Side-chain changes in a minibinder against a DUF3293 protein

The starting design is a 69-residue, two-helix minibinder modelled against a DUF3293 domain-containing protein from Actinomycetospora, possibly just one domain of it. All structures and binding effects here come from computation, and none was measured.

Target sequence: MAERVERFAGYAQARLRVRWHGGGTTELRPADEGTGDFPFDGPVHVLTAHNPGPERLDAAENQRRQEALVAELPAEVETWCGDAGAVDGSHVEESVVVRRLSDETAVALAARYGQDAIFRWTAEAWSILPCDGGEPLHRGWRTRSVGSGRGDRPD

Starting binder: SLGELIKALENLLQMAANIVSYYMKELEEVAKEHGEDSPEYKELMQEFMERMSSLMKYIEMALEEIAKQ

Along the binder's first helix, L5, A8, N11, M15 and I19 lie against a target helix running from A2 to Q13, while Y22 reaches target R29, V87 and D88. On the second helix, E47 forms salt bridges with target R29 and R144, E50 hydrogen-bonds to the backbone of target D32, R51 hydrogen-bonds to target Q13, and Y58 covers target V5, F8, A9 and A12.

Each variant is built on the best design so far and compared with it. Its changes are carried forward only if predicted binding improves. Residues belong to the binder unless marked as the target's.

1. What happens when L12->F in the first helix is combined with E50->V in the second? Result: computed binding goes down sharply, and no reliable bound arrangement emerges. L12 only grazes target V5, E6 and A9, where a ring might crowd the helix. Valine's side chain cannot replace the hydrogen bond from E50 to the target D32 backbone. Either change could be responsible.

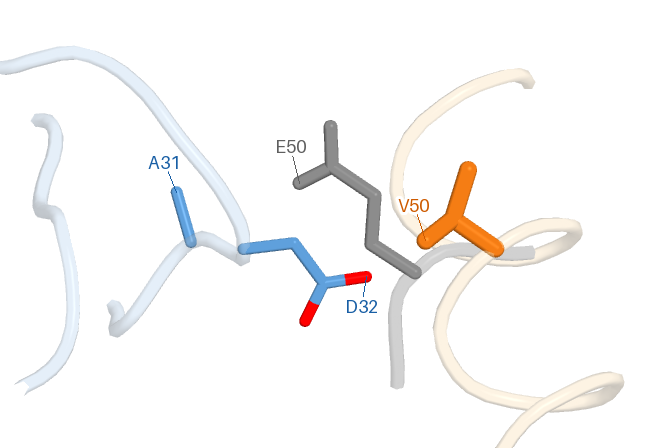
E50->V beside target A31 and D32, with the old side chain gray, the new one orange and target residues blue, as in all close-ups. The close-ups each come from a single predicted structure, whose polar contacts are dashed; the text counts only contacts that most of the models share.

2. How does P39->K, early in the second helix, affect the design? Result: predicted binding is essentially unchanged. Neither proline nor lysine keeps contact with the target, which probably explains the indifference.

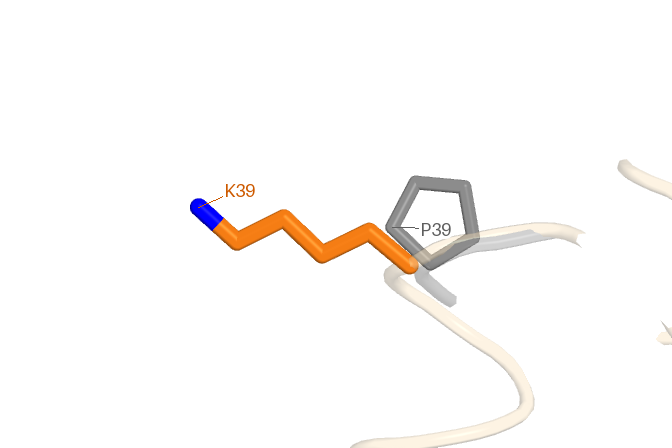
P39->K, with no target residue near enough to draw.

3. What follows from E26->D, which shortens an acid in the first helix? Result: it is predicted to impair binding greatly. E26 has no lasting target contact, aspartate brushes target R144, and E50 loses its bond to the target D32 backbone. These shifts hardly explain so large an effect, though aspartate's weaker preference for helices may contribute.

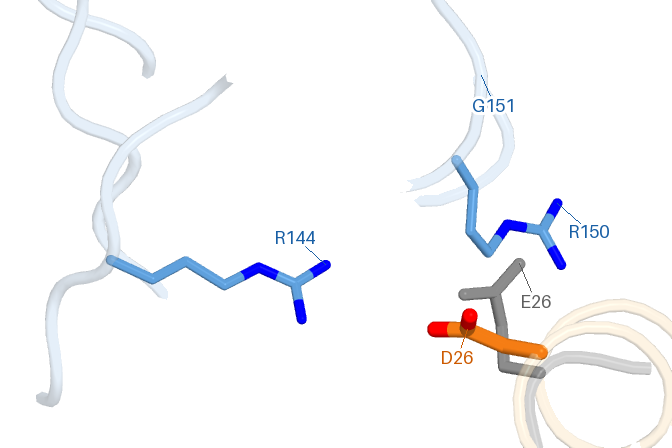
E26->D with target R144, R150 and G151.

4. What does reversing a second-helix charge with E40->R do? Result: computed binding stays about level. Neither side chain engages the target consistently, so the charge here seems to matter little.

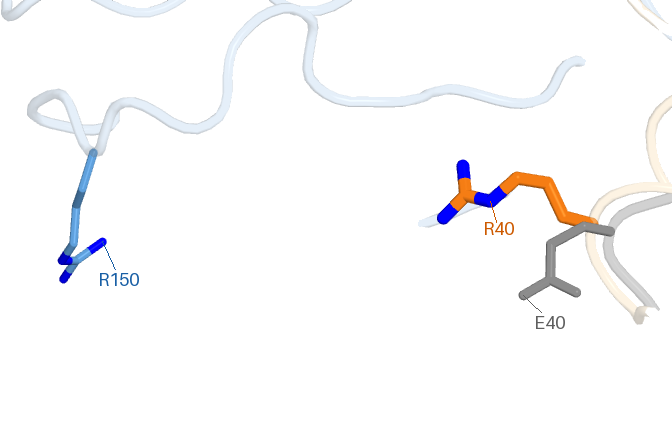
E40->R with target R150.

5. How do I19->L and Y22->A in the first helix fare with S54->V and Y58->F in the second? Result: the set is predicted to impair binding. L19 meets target Q13 more loosely than isoleucine does, and R51 loses a hydrogen bond to that glutamine. A22 gives up target R29 and V87, though E26 now pairs with R29. Positions 54 and 58 keep their neighbours. The weaker hold on target Q13 is a plausible cause, but is not isolated.

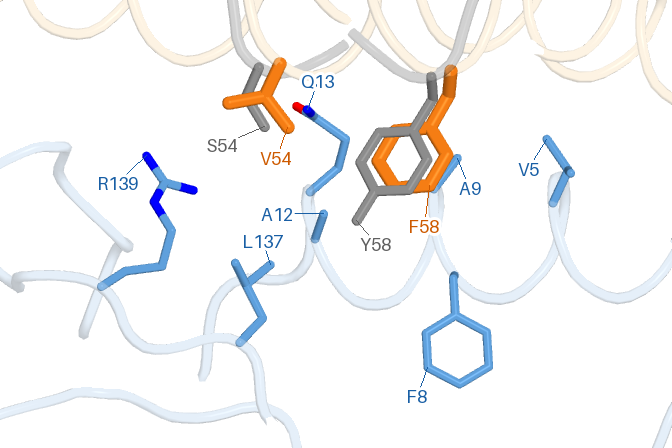
Y58->F and S54->V with target V5, F8, A9, A12, Q13 and R139.

6. What comes of Q46->K and A62->V, both in the second helix? Result: computed binding goes up, and this variant becomes the best design so far. Position 46 stays clear of the target, while valine at 62 just reaches target V5, which alanine does not. That small hydrophobic contact may help, although the two changes cannot be separated.

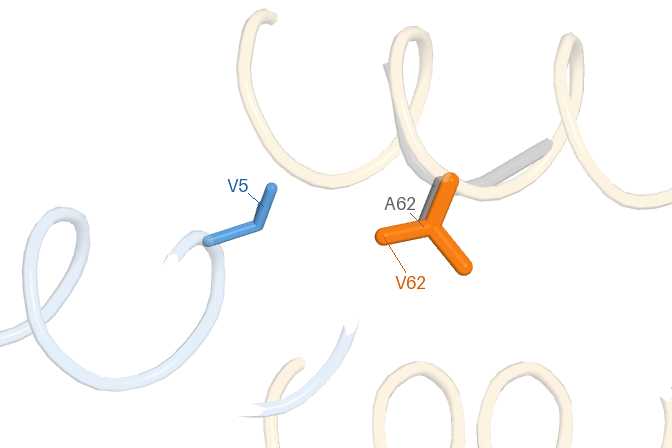
A62->V with target V5.

7. What is the effect of R51->N in the middle of the second helix? Result: it is predicted to impair binding. Arginine both hydrogen-bonds to and rests against target Q13, whereas asparagine retains only the bond made by its own backbone. Escaping the like charge of target R29 apparently does not compensate, nor do new contacts from S54 to target Q13 and from E47 to target R29.

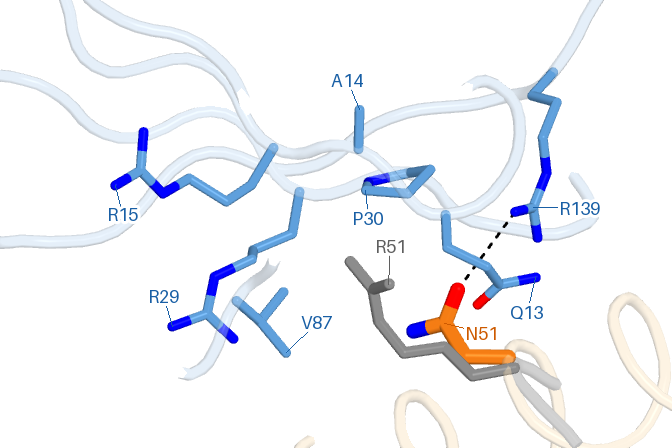
R51->N with target Q13, R29, P30 and R139.

8. How does the first helix respond to E4->Q, A8->L, I19->V and Y22->N? Result: computed binding falls steeply, and the binder cannot be placed with confidence. Leucine adds bulk where A8 meets target A2, which E4 also skims. Valine and asparagine shorten the side chains reaching target Q13 and R29, respectively. Crowding and lost reach are both possible explanations.

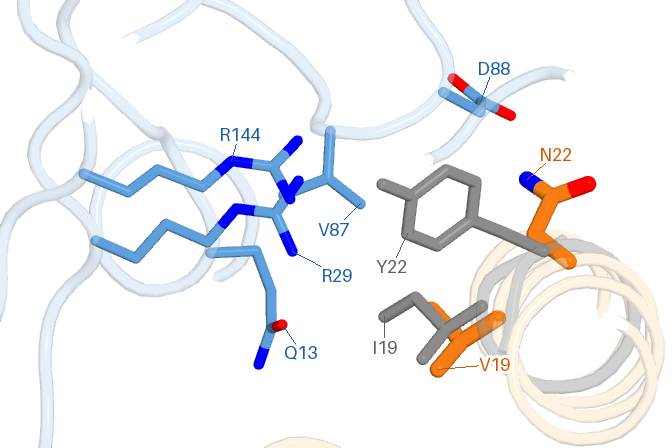
Y22->N and I19->V laid onto the earlier design's pose, with target Q13, R29, V87 and D88.

9. What does S54->V do by itself in the second helix? Result: it is predicted to improve binding and is carried forward. Both residues lightly touch target A12, Q13 and R139, so no new partner explains the gain. Valine may better suit the nonpolar parts of those side chains. Its benefit was presumably masked by the other changes in variant 5.

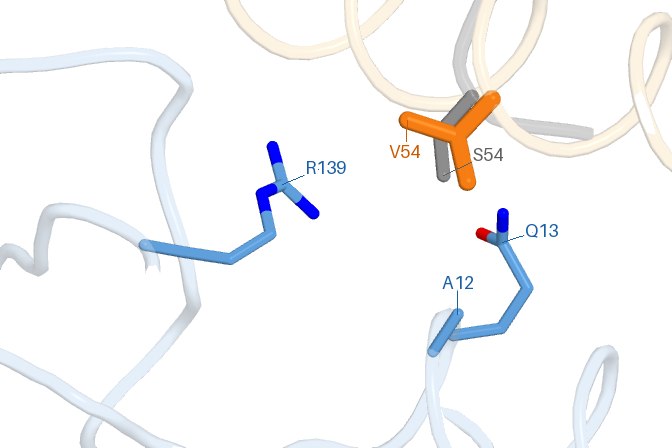
S54->V with target A12, Q13 and R139.

10. How does R51->T, a short branched replacement, compare? Result: computed binding goes down. Threonine lies against target Q13 without arginine's hydrogen bonds, and I19 loses its close fit there. L55 gains contact with target Q13, and E47 and E50 form salt bridges with target R142. As in variant 7, the lost polar bonds seem to outweigh the gains.

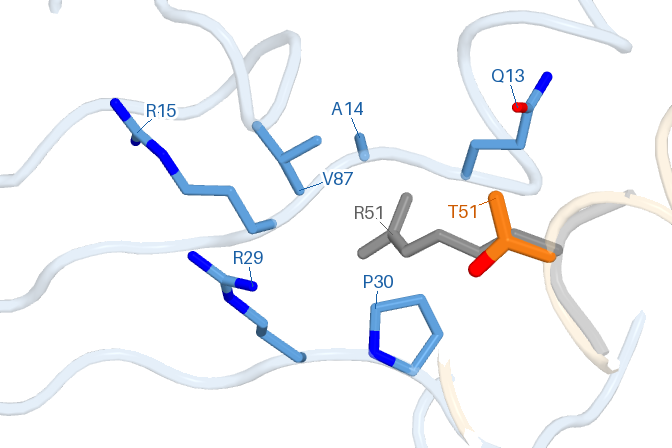
R51->T with target Q13, R29 and P30.

11. What happens with I6->L and Y22->A in the first helix, plus E50->S and Y58->F in the second? Result: a large drop in binding is predicted. Position 6 remains away from the target, and F58 keeps the same neighbours. A22 loses target R29 and V87, with E26 again taking up R29. Serine hydrogen-bonds to target D32 without glutamate's repulsive charge, and V54 settles against target R139. The contacts do not account for a drop this size.

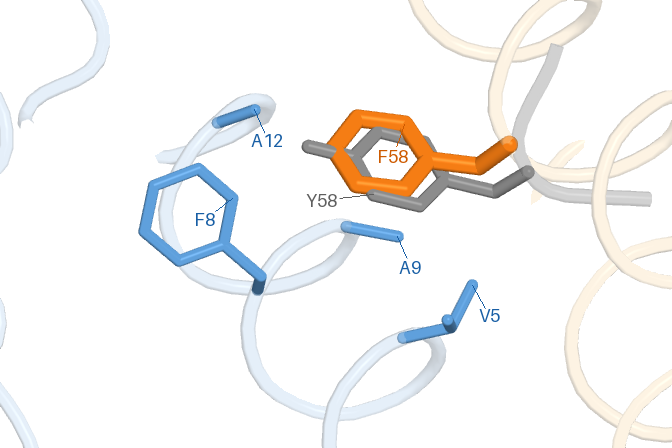
Y58->F with target V5, F8, A9 and A12.

12. What results from I19->F and Y22->E in the first helix, with E47->A and E65->A in the second? Result: computed binding goes down heavily, leaving no dependable model of the complex. The alanines remove the E47 salt bridge to target R29 and the side chain that meets target M1. Phenylalanine may crowd target Q13, and E22 would put an acid near target D88. Any of these could contribute.

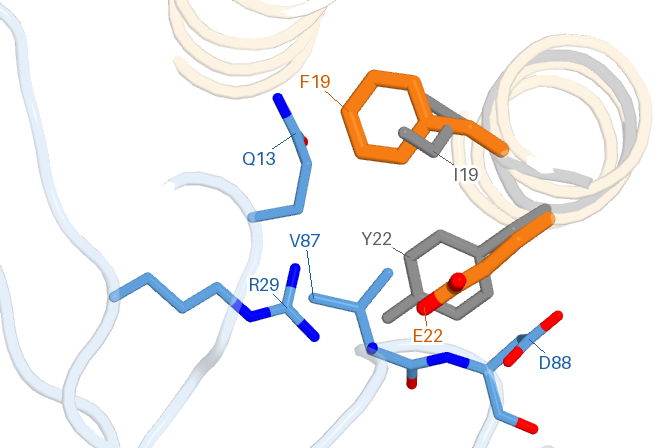
Y22->E and I19->F laid onto the earlier design's pose, with target Q13, R29, V87 and D88.

13. How do M49->Q, E50->S, R51->N and Y58->F act together along the second helix? Result: they are predicted to improve binding, and all four are kept. Position 49 stays off the interface. S50 preserves the bond to the target D32 backbone while removing a like charge. N51 retains its backbone bond to target Q13 and now also hydrogen-bonds to target R139 and the P30 backbone. F58 trades target V5 for L137, E47 gains target A31 and R142, and V54 rests against target R139. Since R51->N alone lowers computed binding, its setting appears to matter: shorter, neutral residues at 50 and 51 may together let the helix sit closer.

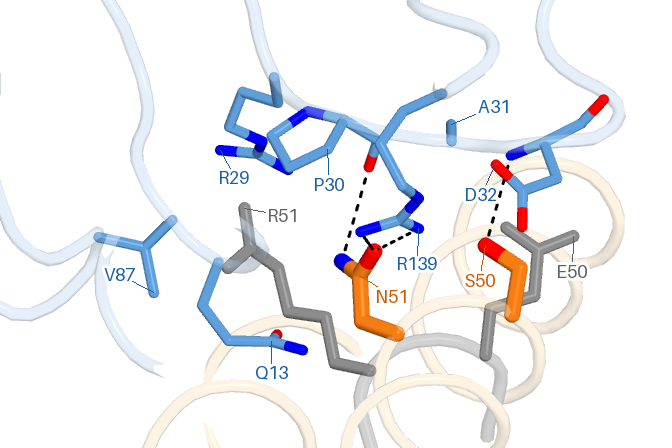
R51->N and E50->S with target Q13, P30, D32 and R139.

14. What about Y22->L in the first helix with L44->I, S50->G and V54->I in the second? Result: computed binding goes down. Glycine loses serine's bond to target D32 and may loosen the helix. L22 retains only target V87, I44 no longer brushes target R29, and I54 still meets target R139. E43 loses its salt bridge to target R142, and E47 fits less closely against target R29. New salt bridges, from E26 to target R29 and K46 to target E33, seem insufficient.

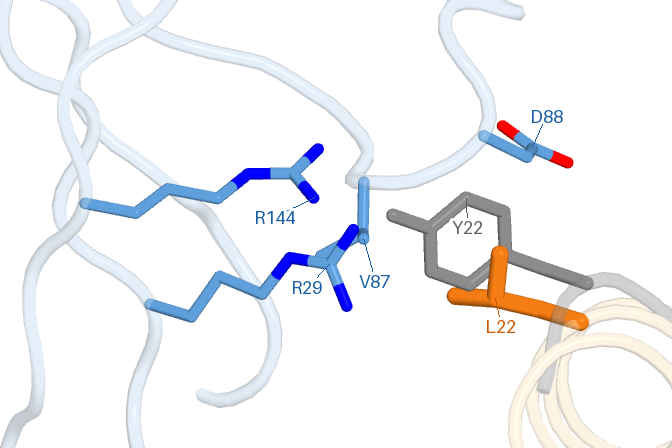
Y22->L with target R29, V87, D88 and R144.

15. What does Y22->A do on its own in the first helix? Result: predicted binding holds roughly steady. Alanine still meets target D88 but loses target V87 and the hydrogen bond to target R29. E26 forms a salt bridge with that arginine, which may compensate. The tyrosine appears dispensable in this design.

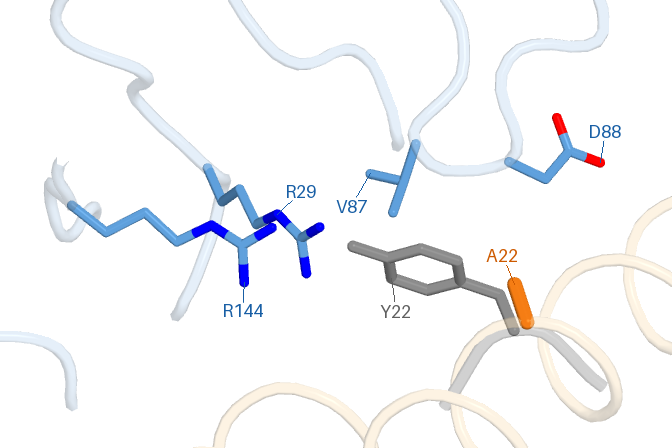
Y22->A with target R29, V87, D88 and R144.

16. How does the design take E4->K in the first helix with E47->D, L55->A and E65->R in the second? Result: computed binding barely moves. The shorter D47 loses target R29 but keeps target A31 and the salt bridge to target R142. K4 skims target A2 and E3, A55 grazes target Q13, and R65 meets target M1 as glutamate does. These positions look tolerant, though opposing effects could cancel.

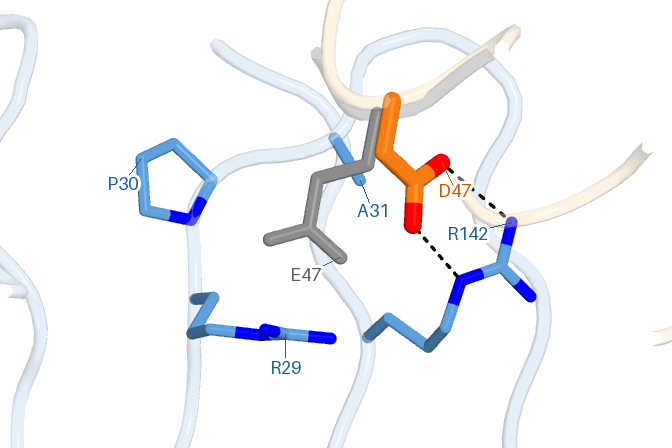
E47->D with target R29, P30, A31 and R142.

17. What is the outcome of A8->Y, L12->I and E26->N in the first helix, with L55->I in the second? Result: the combination is predicted to impair binding. Y8 spreads from target A2 onto E3 and E6, I12 presses closer to target E6 and A9, and I55 to target Q13. N26 loses a faint contact with target R144. More contact is no guarantee of a better prediction: the bulk at 8 or the lost acid at 26 could be costly.

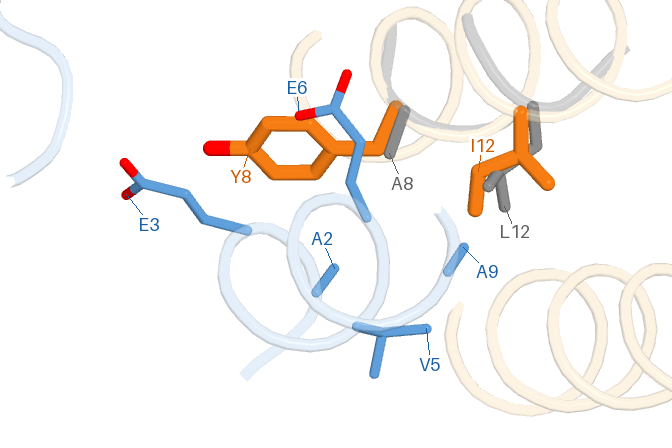
A8->Y and L12->I with target A2, E3, E6 and A9.

18. What follows from S21->N in the first helix and E43->D, L55->M and M61->I in the second? Result: little change in binding is predicted. Position 21 stays clear of the target, and M55 grazes target A9 and Q13 as leucine does. D43 loses the salt bridge to target R142, while I61 and V62 fit more closely against target V5, possibly offsetting that loss.

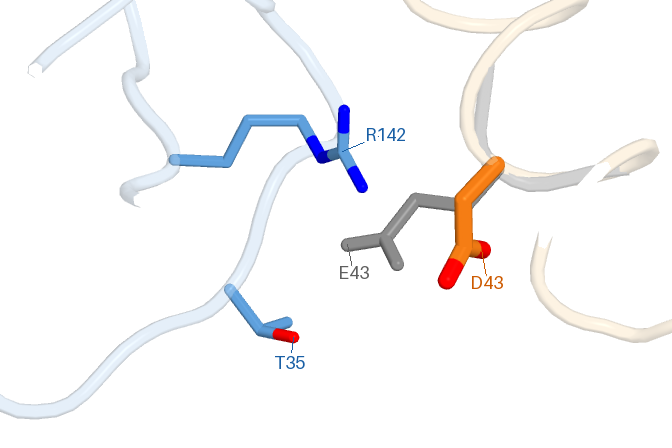
E43->D with target T35 and R142.

19. How do the neighbouring changes S50->W and N51->D play out in the second helix? Result: computed binding goes down by a wide margin. Tryptophan covers target A31, D32 and E33 but loses serine's hydrogen bond. D51 only brushes target Q13 and R139 and, unlike asparagine, has no amide to donate a bond to the target P30 backbone. E47 also loses target A31 and R142. The bulky ring may push this stretch away, though neither change is tested alone.

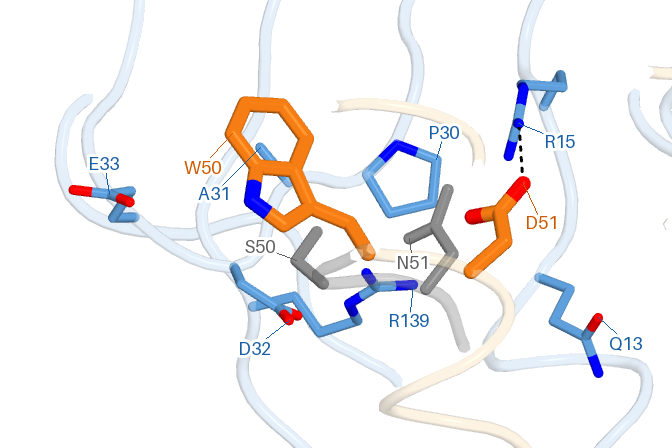
S50->W and N51->D with target Q13, P30, A31, D32, E33 and R139.

The best design overall is variant 13, carrying Q46->K, M49->Q, E50->S, R51->N, S54->V, Y58->F and A62->V. It is predicted to bind far better than the start, with a confidently modelled interface.

Final binder: SLGELIKALENLLQMAANIVSYYMKELEEVAKEHGEDSPEYKELMKEFQSNMSVLMKFIEMVLEEIAKQ

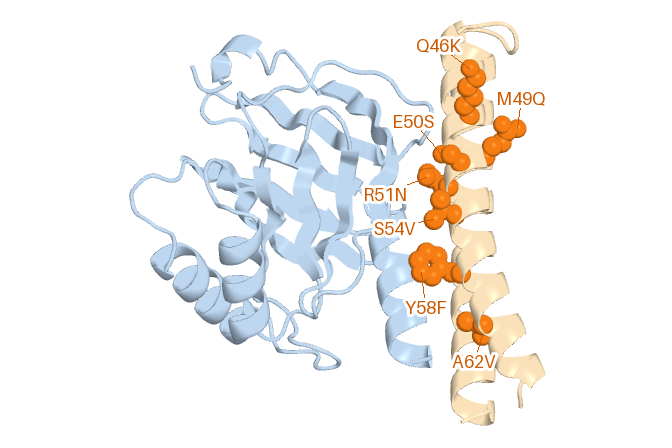
The whole final complex, with the target pale blue, the binder pale orange and side chains that differ from the start as orange spheres.

Against this target, the predictions favor a compact polar centre flanked by nonpolar contacts. S50 and N51, adopted together, hydrogen-bond to the target's D32 and P30 backbones and to its R139. Valine is preferred over serine at 54, beside target R139, and an aromatic ring at 58 covers target F8, A9, A12 and L137. Acids at 43 and 47 face target R142, with E47 also reaching target R29. On the first helix, A8, N11, M15 and I19 follow the target helix, although N11 and M15 are never varied. Positions 22, 39 and 40 each tolerate the single change tried.

The predictions argue against aspartate at 26 and against shortening R51 without a replacement set of hydrogen bonds. More tentatively, because these come only in combinations, they disfavor bulk at 8, replacing I19, an acid at 51, and valine, glycine or tryptophan at 50.